# Side-chain edits in a minibinder against a nucleotidyltransferase domain protein

The target is a polymerase beta nucleotidyltransferase domain-containing protein from Gammaproteobacteria.

Target sequence: MTLTGLACYDFVSQLAALPFVEAIWLFGSRARGDHRERSDIDLAIECPSASEAQWQQVLAIVDEADTLLPIDCVRLDEESPQSPLYQAILRDRVPLYRRMTP

Starting binder sequence: QKNLSDAELLDKFTTKQFELHLKDYEISIRNLYKEFDSLARKIKKAGGKKKLDYKRDKKYTKQRISQQSRRFIRVTKAFKRFLKLKKANGQ

Here is the predicted structure of the unmutated complex.
Amino acid sequence: MTLTGLACYDFVSQLAALPFVEAIWLFGSRARGDHRERSDIDLAIECPSASEAQWQQVLAIVDEADTLLPIDCVRLDEESPQSPLYQAILRDRVPLYRRMTP
Amino acid sequence: QKNLSDAELLDKFTTKQFELHLKDYEISIRNLYKEFDSLARKIKKAGGKKKLDYKRDKKYTKQRISQQSRRFIRVTKAFKRFLKLKKANGQ
């Protein structure tokens, strides 16, 4: 598991601080390790209890991220398990954050 | 949420970096719109499971357009501020 580079961005910490965010996954080329310097940051967020307003909080943090890179932010709990996107995420994903259960 | 300070903008980035990133956004957004239009045409011709798959892909493409457009606007504003700061500093 690698957290270097992306784990130190303020937006990852800000997302992890939201109590309704259960997990943050990196996917896509950066998770596979075949990315270029200016490749997108691809995030999949698990927040199954989040309201639409709470999801908008996630998007606002991503929009304000302290980087020039594009960020693609997918709500994983709303993706169909049969979709190619969901399967690609499961195949490639690397954890950036998981909420600890007591 | 935190915006970059003036000092951070001038220290972290160059004009060339902003230009390259903004060009990448423009190309990506243009390609997403082309994909969106292509999916709209495929939906009209498709039936059954393929139609449902194309609709799902079109929804995702629309979400990506929205996300990338918002990021593009923010990076554009940061670049305008960067150029203003360079001018104020005699650069």

All structures and binding changes described here are computational predictions, not experimental observations.

1. The binder edit Y25E ranks far worse than the starting design, which serves as the reference, meaning the best design so far. In the binder's second helix, Tyr25 hydrogen-bonds to the backbone of target Leu68 and Leu69 and rests against Leu68 and Pro70. With glutamate there, the model cannot place the binder reliably. A carboxylate is probably a poor substitute for an aromatic ring beside these nonpolar residues.

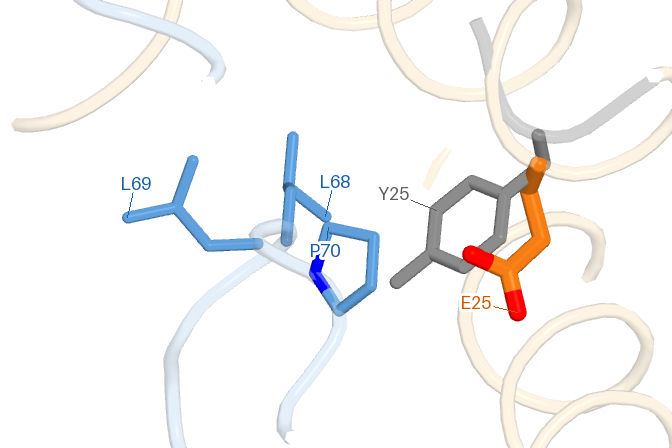
Y25E beside target Leu68, Leu69 and Pro70, with the old side chain in gray, the new one in orange and target residues in blue. These views use one predicted model apiece and draw its polar contacts as dashes; a bond that most other predictions lack is treated as absent in the text.

2. R74S gives a better predicted binder. Arg74, in the binder's third helix, lies against target Asp63 and Glu64, hydrogen-bonding to the backbone of the former and forming a salt bridge with the latter. Serine keeps the backbone bond and hydrogen-bonds to Glu64, so a small polar group seems sufficient. Elsewhere, binder Lys12 gains a hydrogen bond to the backbone of target Asp66, while binder Leu20 loses its close contact with target Arg38. This mutant becomes the reference.

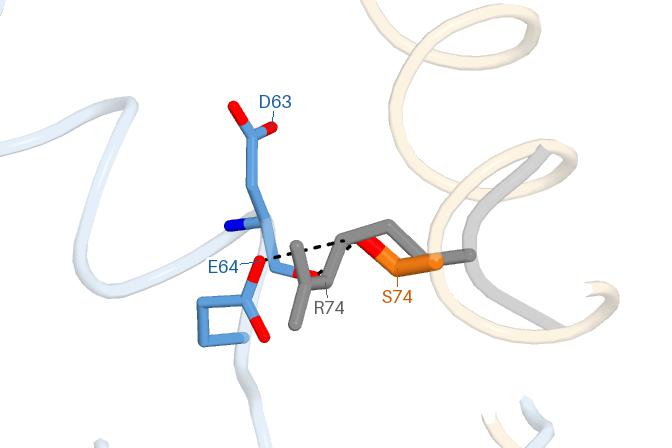
R74S with target Asp63 and Glu64.

3. Y60E scores far below the new reference. Binder Tyr60, in the third helix, hydrogen-bonds to target Asp72 and leans on target Leu85, whereas the mutant has no dependable predicted complex. Glutamate plausibly fails on both sides, bringing a negative charge toward the aspartate and offering little nonpolar surface to the leucine.

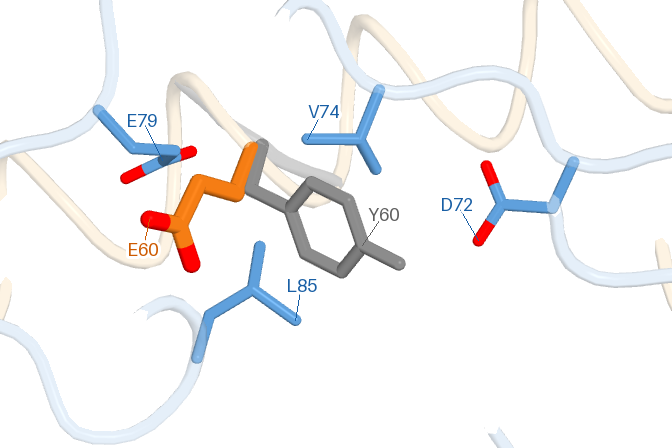
Y60E laid onto the earlier design's pose, with target Asp72, Val74, Glu79 and Leu85.

4. R64D is predicted to be strongly deleterious. From the third helix, binder Arg64 forms salt bridges with target Asp40 and Asp72. Once it becomes aspartate, the binder's position is uncertain. The likely cause is that reversing the charge turns attraction to this acidic patch into repulsion.

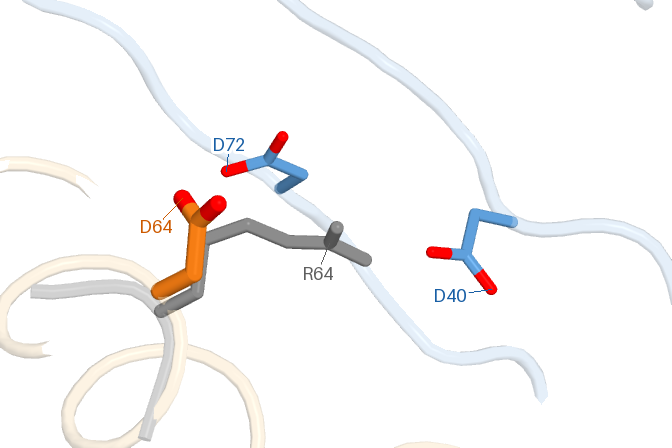
R64D superimposed on the earlier design's pose, near target Asp40 and Asp72.

5. L20F ranks worse than the reference. Leu20, in the binder's second helix, only grazes target Arg38, and phenylalanine does no more. The larger ring adds no useful contact, but the contacts do not explain the decline. Leucine stays.

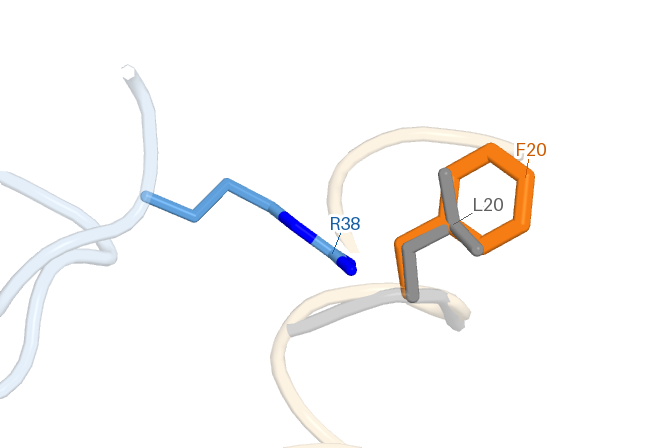
L20F next to target Arg38.

6. With V75F, the design is much less likely to bind, by the model. Binder Val75, in the third helix, sits against target Leu68, and the mutant yields no trustworthy binding arrangement. Phenylalanine is also hydrophobic, so the trouble is probably size or shape: the ring may not fit where a compact valine does.

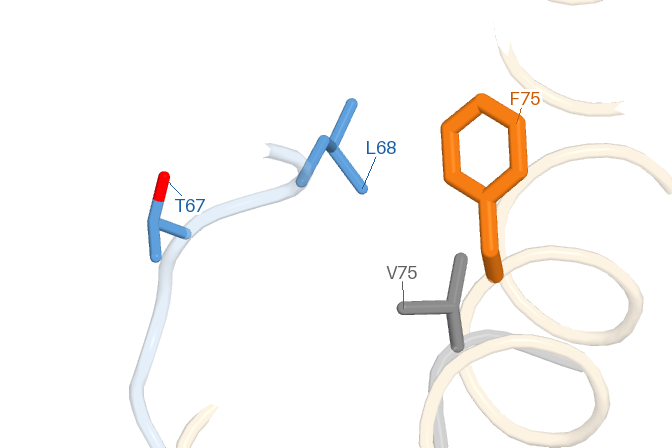
V75F with target Thr67 and Leu68.

7. R64L makes a far poorer predicted binder. Leucine still touches target Asp72, but the salt bridges that arginine makes to target Asp40 and Asp72 are gone, and the binder shifts on the target. Taken with R64D, this suggests that avoiding repulsion is not enough, and that the acidic patch favors a positively charged partner.

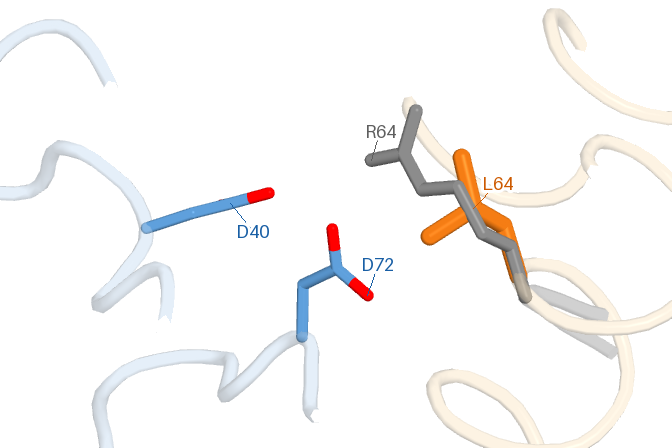
R64L alongside target Asp40 and Asp72.

8. Y25F scores far below the reference. The ring keeps its contact with target Pro70 and also meets Leu69, but without the hydroxyl it cannot hydrogen-bond to the backbone of target Leu68 and Leu69. Binder Arg71 gains contact with target Ile71, and binder Lys12 loses its bond to the backbone of target Asp66. Since the edit removes only the hydroxyl, that group's hydrogen bonds appear central to what tyrosine contributes.

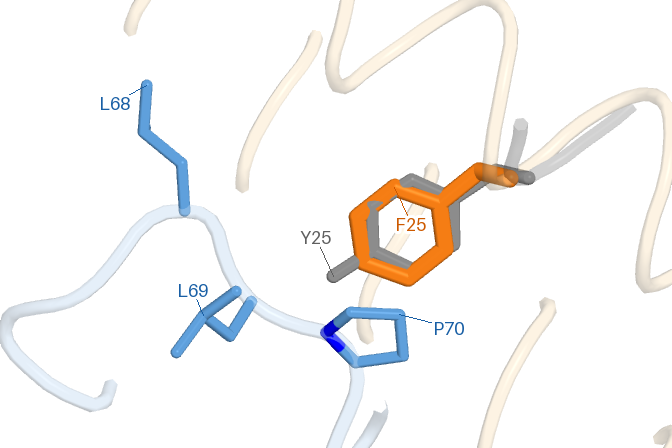
Y25F against target Leu68, Leu69 and Pro70.

9. Y25W ranks far worse as well. Where tyrosine bonds to the target backbone and lies against target Pro70, tryptophan leaves the model without a convincing complex. Its indole can donate a hydrogen bond, but from a bulkier ring and at a different angle. The glutamate, phenylalanine and tryptophan mutants all fit a need for a hydroxyl held just where tyrosine holds it.

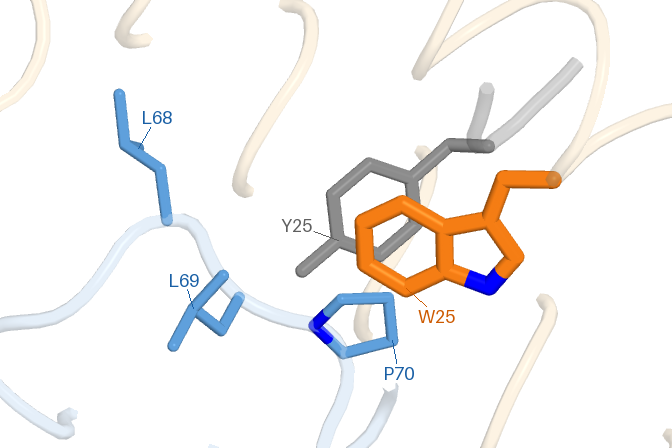
Target Leu68, Leu69 and Pro70 around the Y25W edit.

10. F18M is predicted to be highly deleterious. Phe18, in the binder's second helix, presses against target Leu68, and with methionine no reliable placement emerges. Methionine is nonpolar but flexible, and it may fail to reproduce the broad, rigid face that the ring presents to the leucine.

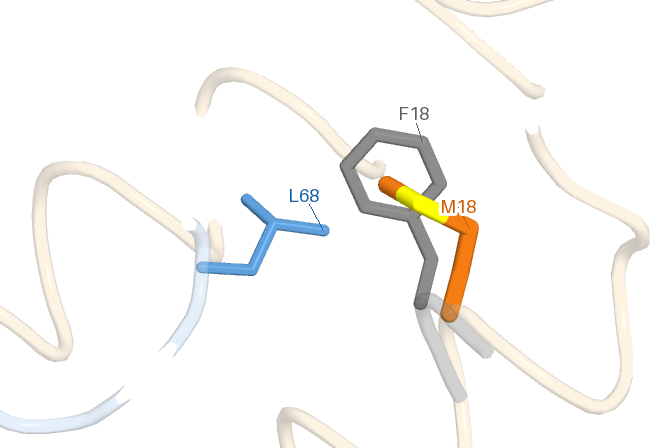
F18M beside target Leu68.

11. H21Y gives a much poorer predicted binder. His21, in the binder's second helix, contacts target Arg38, Leu68 and Leu69, and tyrosine reaches the same residues. The visible loss is elsewhere, in the hydrogen bond from binder Lys12 to the backbone of target Asp66. The larger ring may strain the fit, but the contacts do not clearly account for so large a drop.

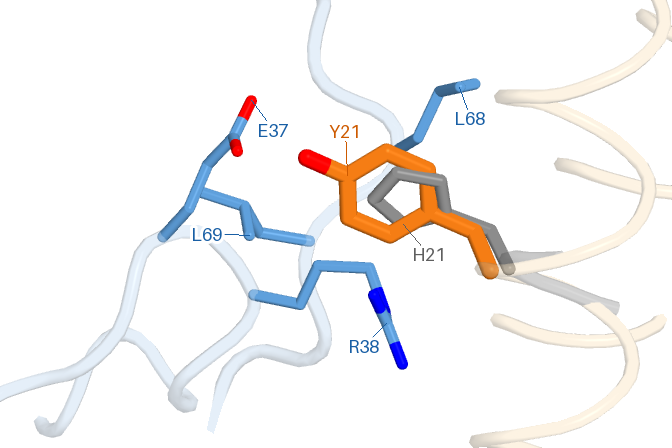
H21Y among target Glu37, Arg38, Leu68 and Leu69.

12. By the model, F18V is far less likely to bind than the reference. The ring that meets target Leu68 gives way to a short, branched side chain, and the predicted complex becomes unreliable. Valine probably cannot span the same space. As with methionine, hydrophobic character alone seems insufficient at this position.

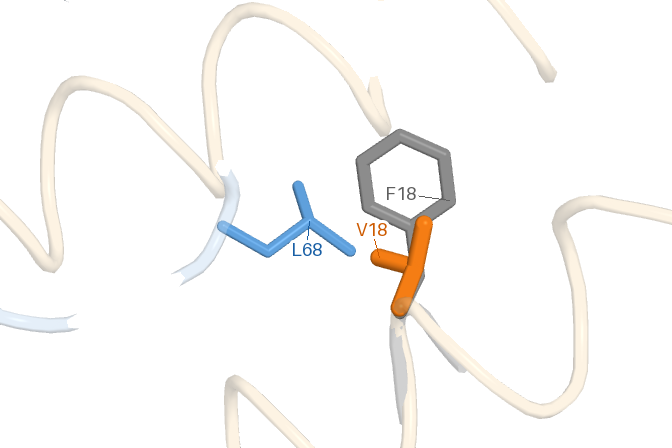
F18V laid onto the earlier design's pose, with target Leu68.

13. L20Y scores below the reference. Like leucine, tyrosine makes only glancing contact with target Arg38. Binder Lys12 loses its backbone bond to target Asp66, and binder Arg64 no longer fits closely against target Asp72. These losses may contribute, but L20F declines without them, so why aromatic rings fare worse here remains unclear.

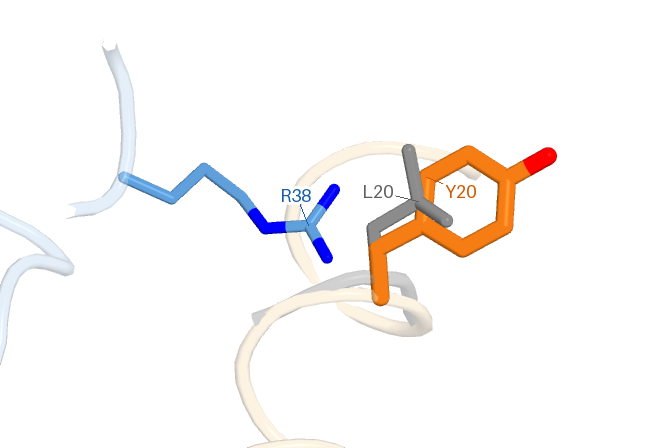
L20Y near target Arg38.

14. F13D ranks far worse than the reference. Phe13 lies in the loop between the binder's first and second helices and is another nonpolar partner of target Leu68. With aspartate, the model settles on no credible binding mode. The edit presumably takes hydrophobic cover from the leucine and puts beside it a charge that prefers water.

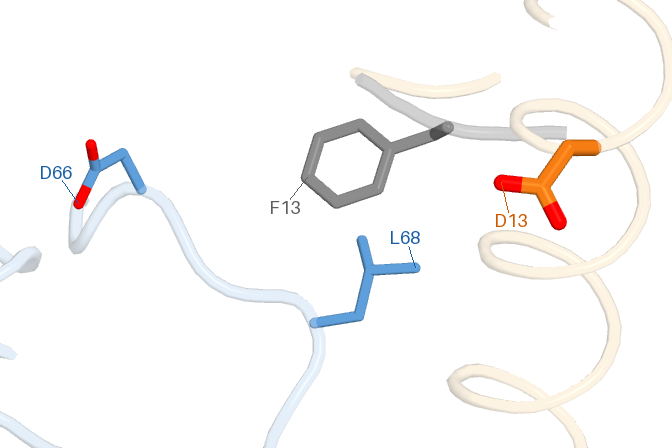
F13D overlaid on the earlier design's pose, with target Asp66 and Leu68.

15. R56F is predicted to be beneficial. In the reference, Arg56 of the binder's third helix touches target Pro84, while phenylalanine spreads across target Ser80, Gln82, Ser83 and Pro84. A flat ring probably covers this uncharged stretch better than a flexible, charged chain. Binder Asp53 also gains contact with target Pro84, and binder Tyr60 settles against target Asp72. Binder Gln68 trades its hydrogen bond to the backbone of target Ile71 for one to target Asp40, and binder Arg64 gives up its salt bridge to target Asp72. This mutant, which also carries R74S, becomes the reference.

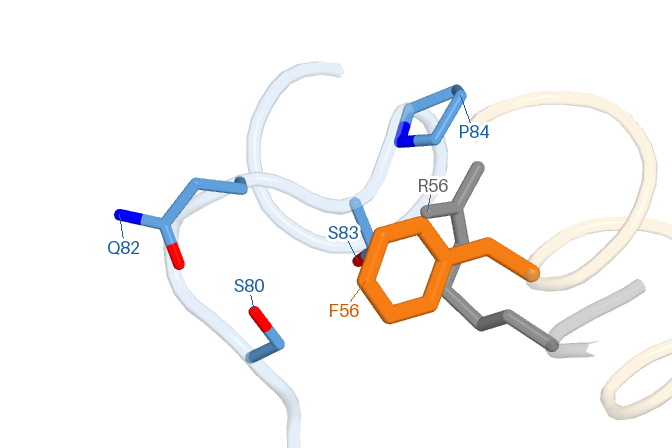
R56F with target Ser80, Gln82, Ser83 and Pro84.

16. V75A is a far poorer predicted binder than the updated reference. Trimming valine removes the methyl groups available to meet target Leu68, and the binder can no longer be positioned with confidence. With both alanine and phenylalanine strongly disfavored, the site seems to need a nonpolar side chain of about valine's size.

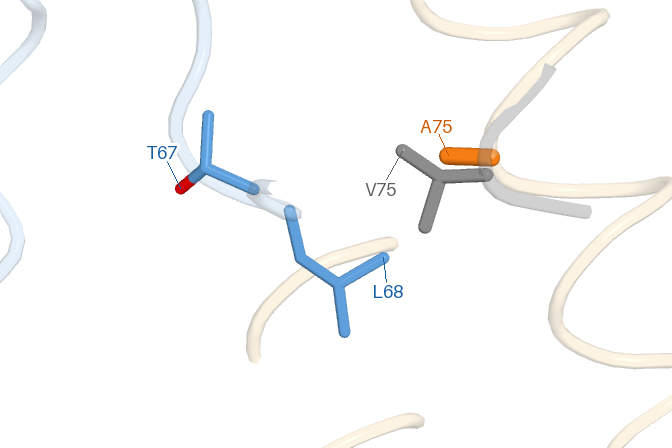
V75A next to target Thr67 and Leu68.

The best design overall is mutant 15, which carries R56F and R74S. It ranks far better than the starting design, and its interface is predicted with confidence.

Final binder sequence: QKNLSDAELLDKFTTKQFELHLKDYEISIRNLYKEFDSLARKIKKAGGKKKLDYKFDKKYTKQRISQQSRRFISVTKAFKRFLKLKKANGQ

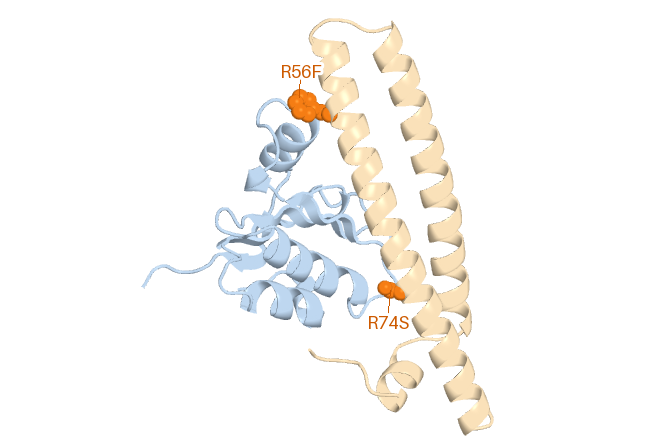
The whole final complex, with the target in pale blue, the binder in pale orange and the side chains that differ from the start as orange spheres.

The predictions favor a binder that fits closely around the target loop containing Leu68. On the binder, this means phenylalanine at positions 13 and 18, a compact valine at 75, histidine rather than tyrosine at 21, and a tyrosine at 25 whose hydroxyl reaches the loop's backbone.

At the target's acidic residues, the predictions favor positive charge or hydrogen bonding. Binder Arg64 pairs with target Asp40, binder Tyr60 bonds to target Asp72, and serine is preferred to arginine at binder position 74, beside target Asp63 and Glu64. Binder Lys12, Asp24, Gln63, Gln67, Gln68, Arg70 and Arg71 supply further polar contacts, although no edit tests their importance. Against the target stretch from Ser80 to Pro84, phenylalanine is preferred to arginine at binder position 56.

By the model, the things to avoid on the binder are acidic side chains at 13, 25, 60 and 64, loss of the charge at 64 or the hydroxyl at 25, methionine or valine at 18, a much larger or smaller residue at 75, and aromatic bulk at 20.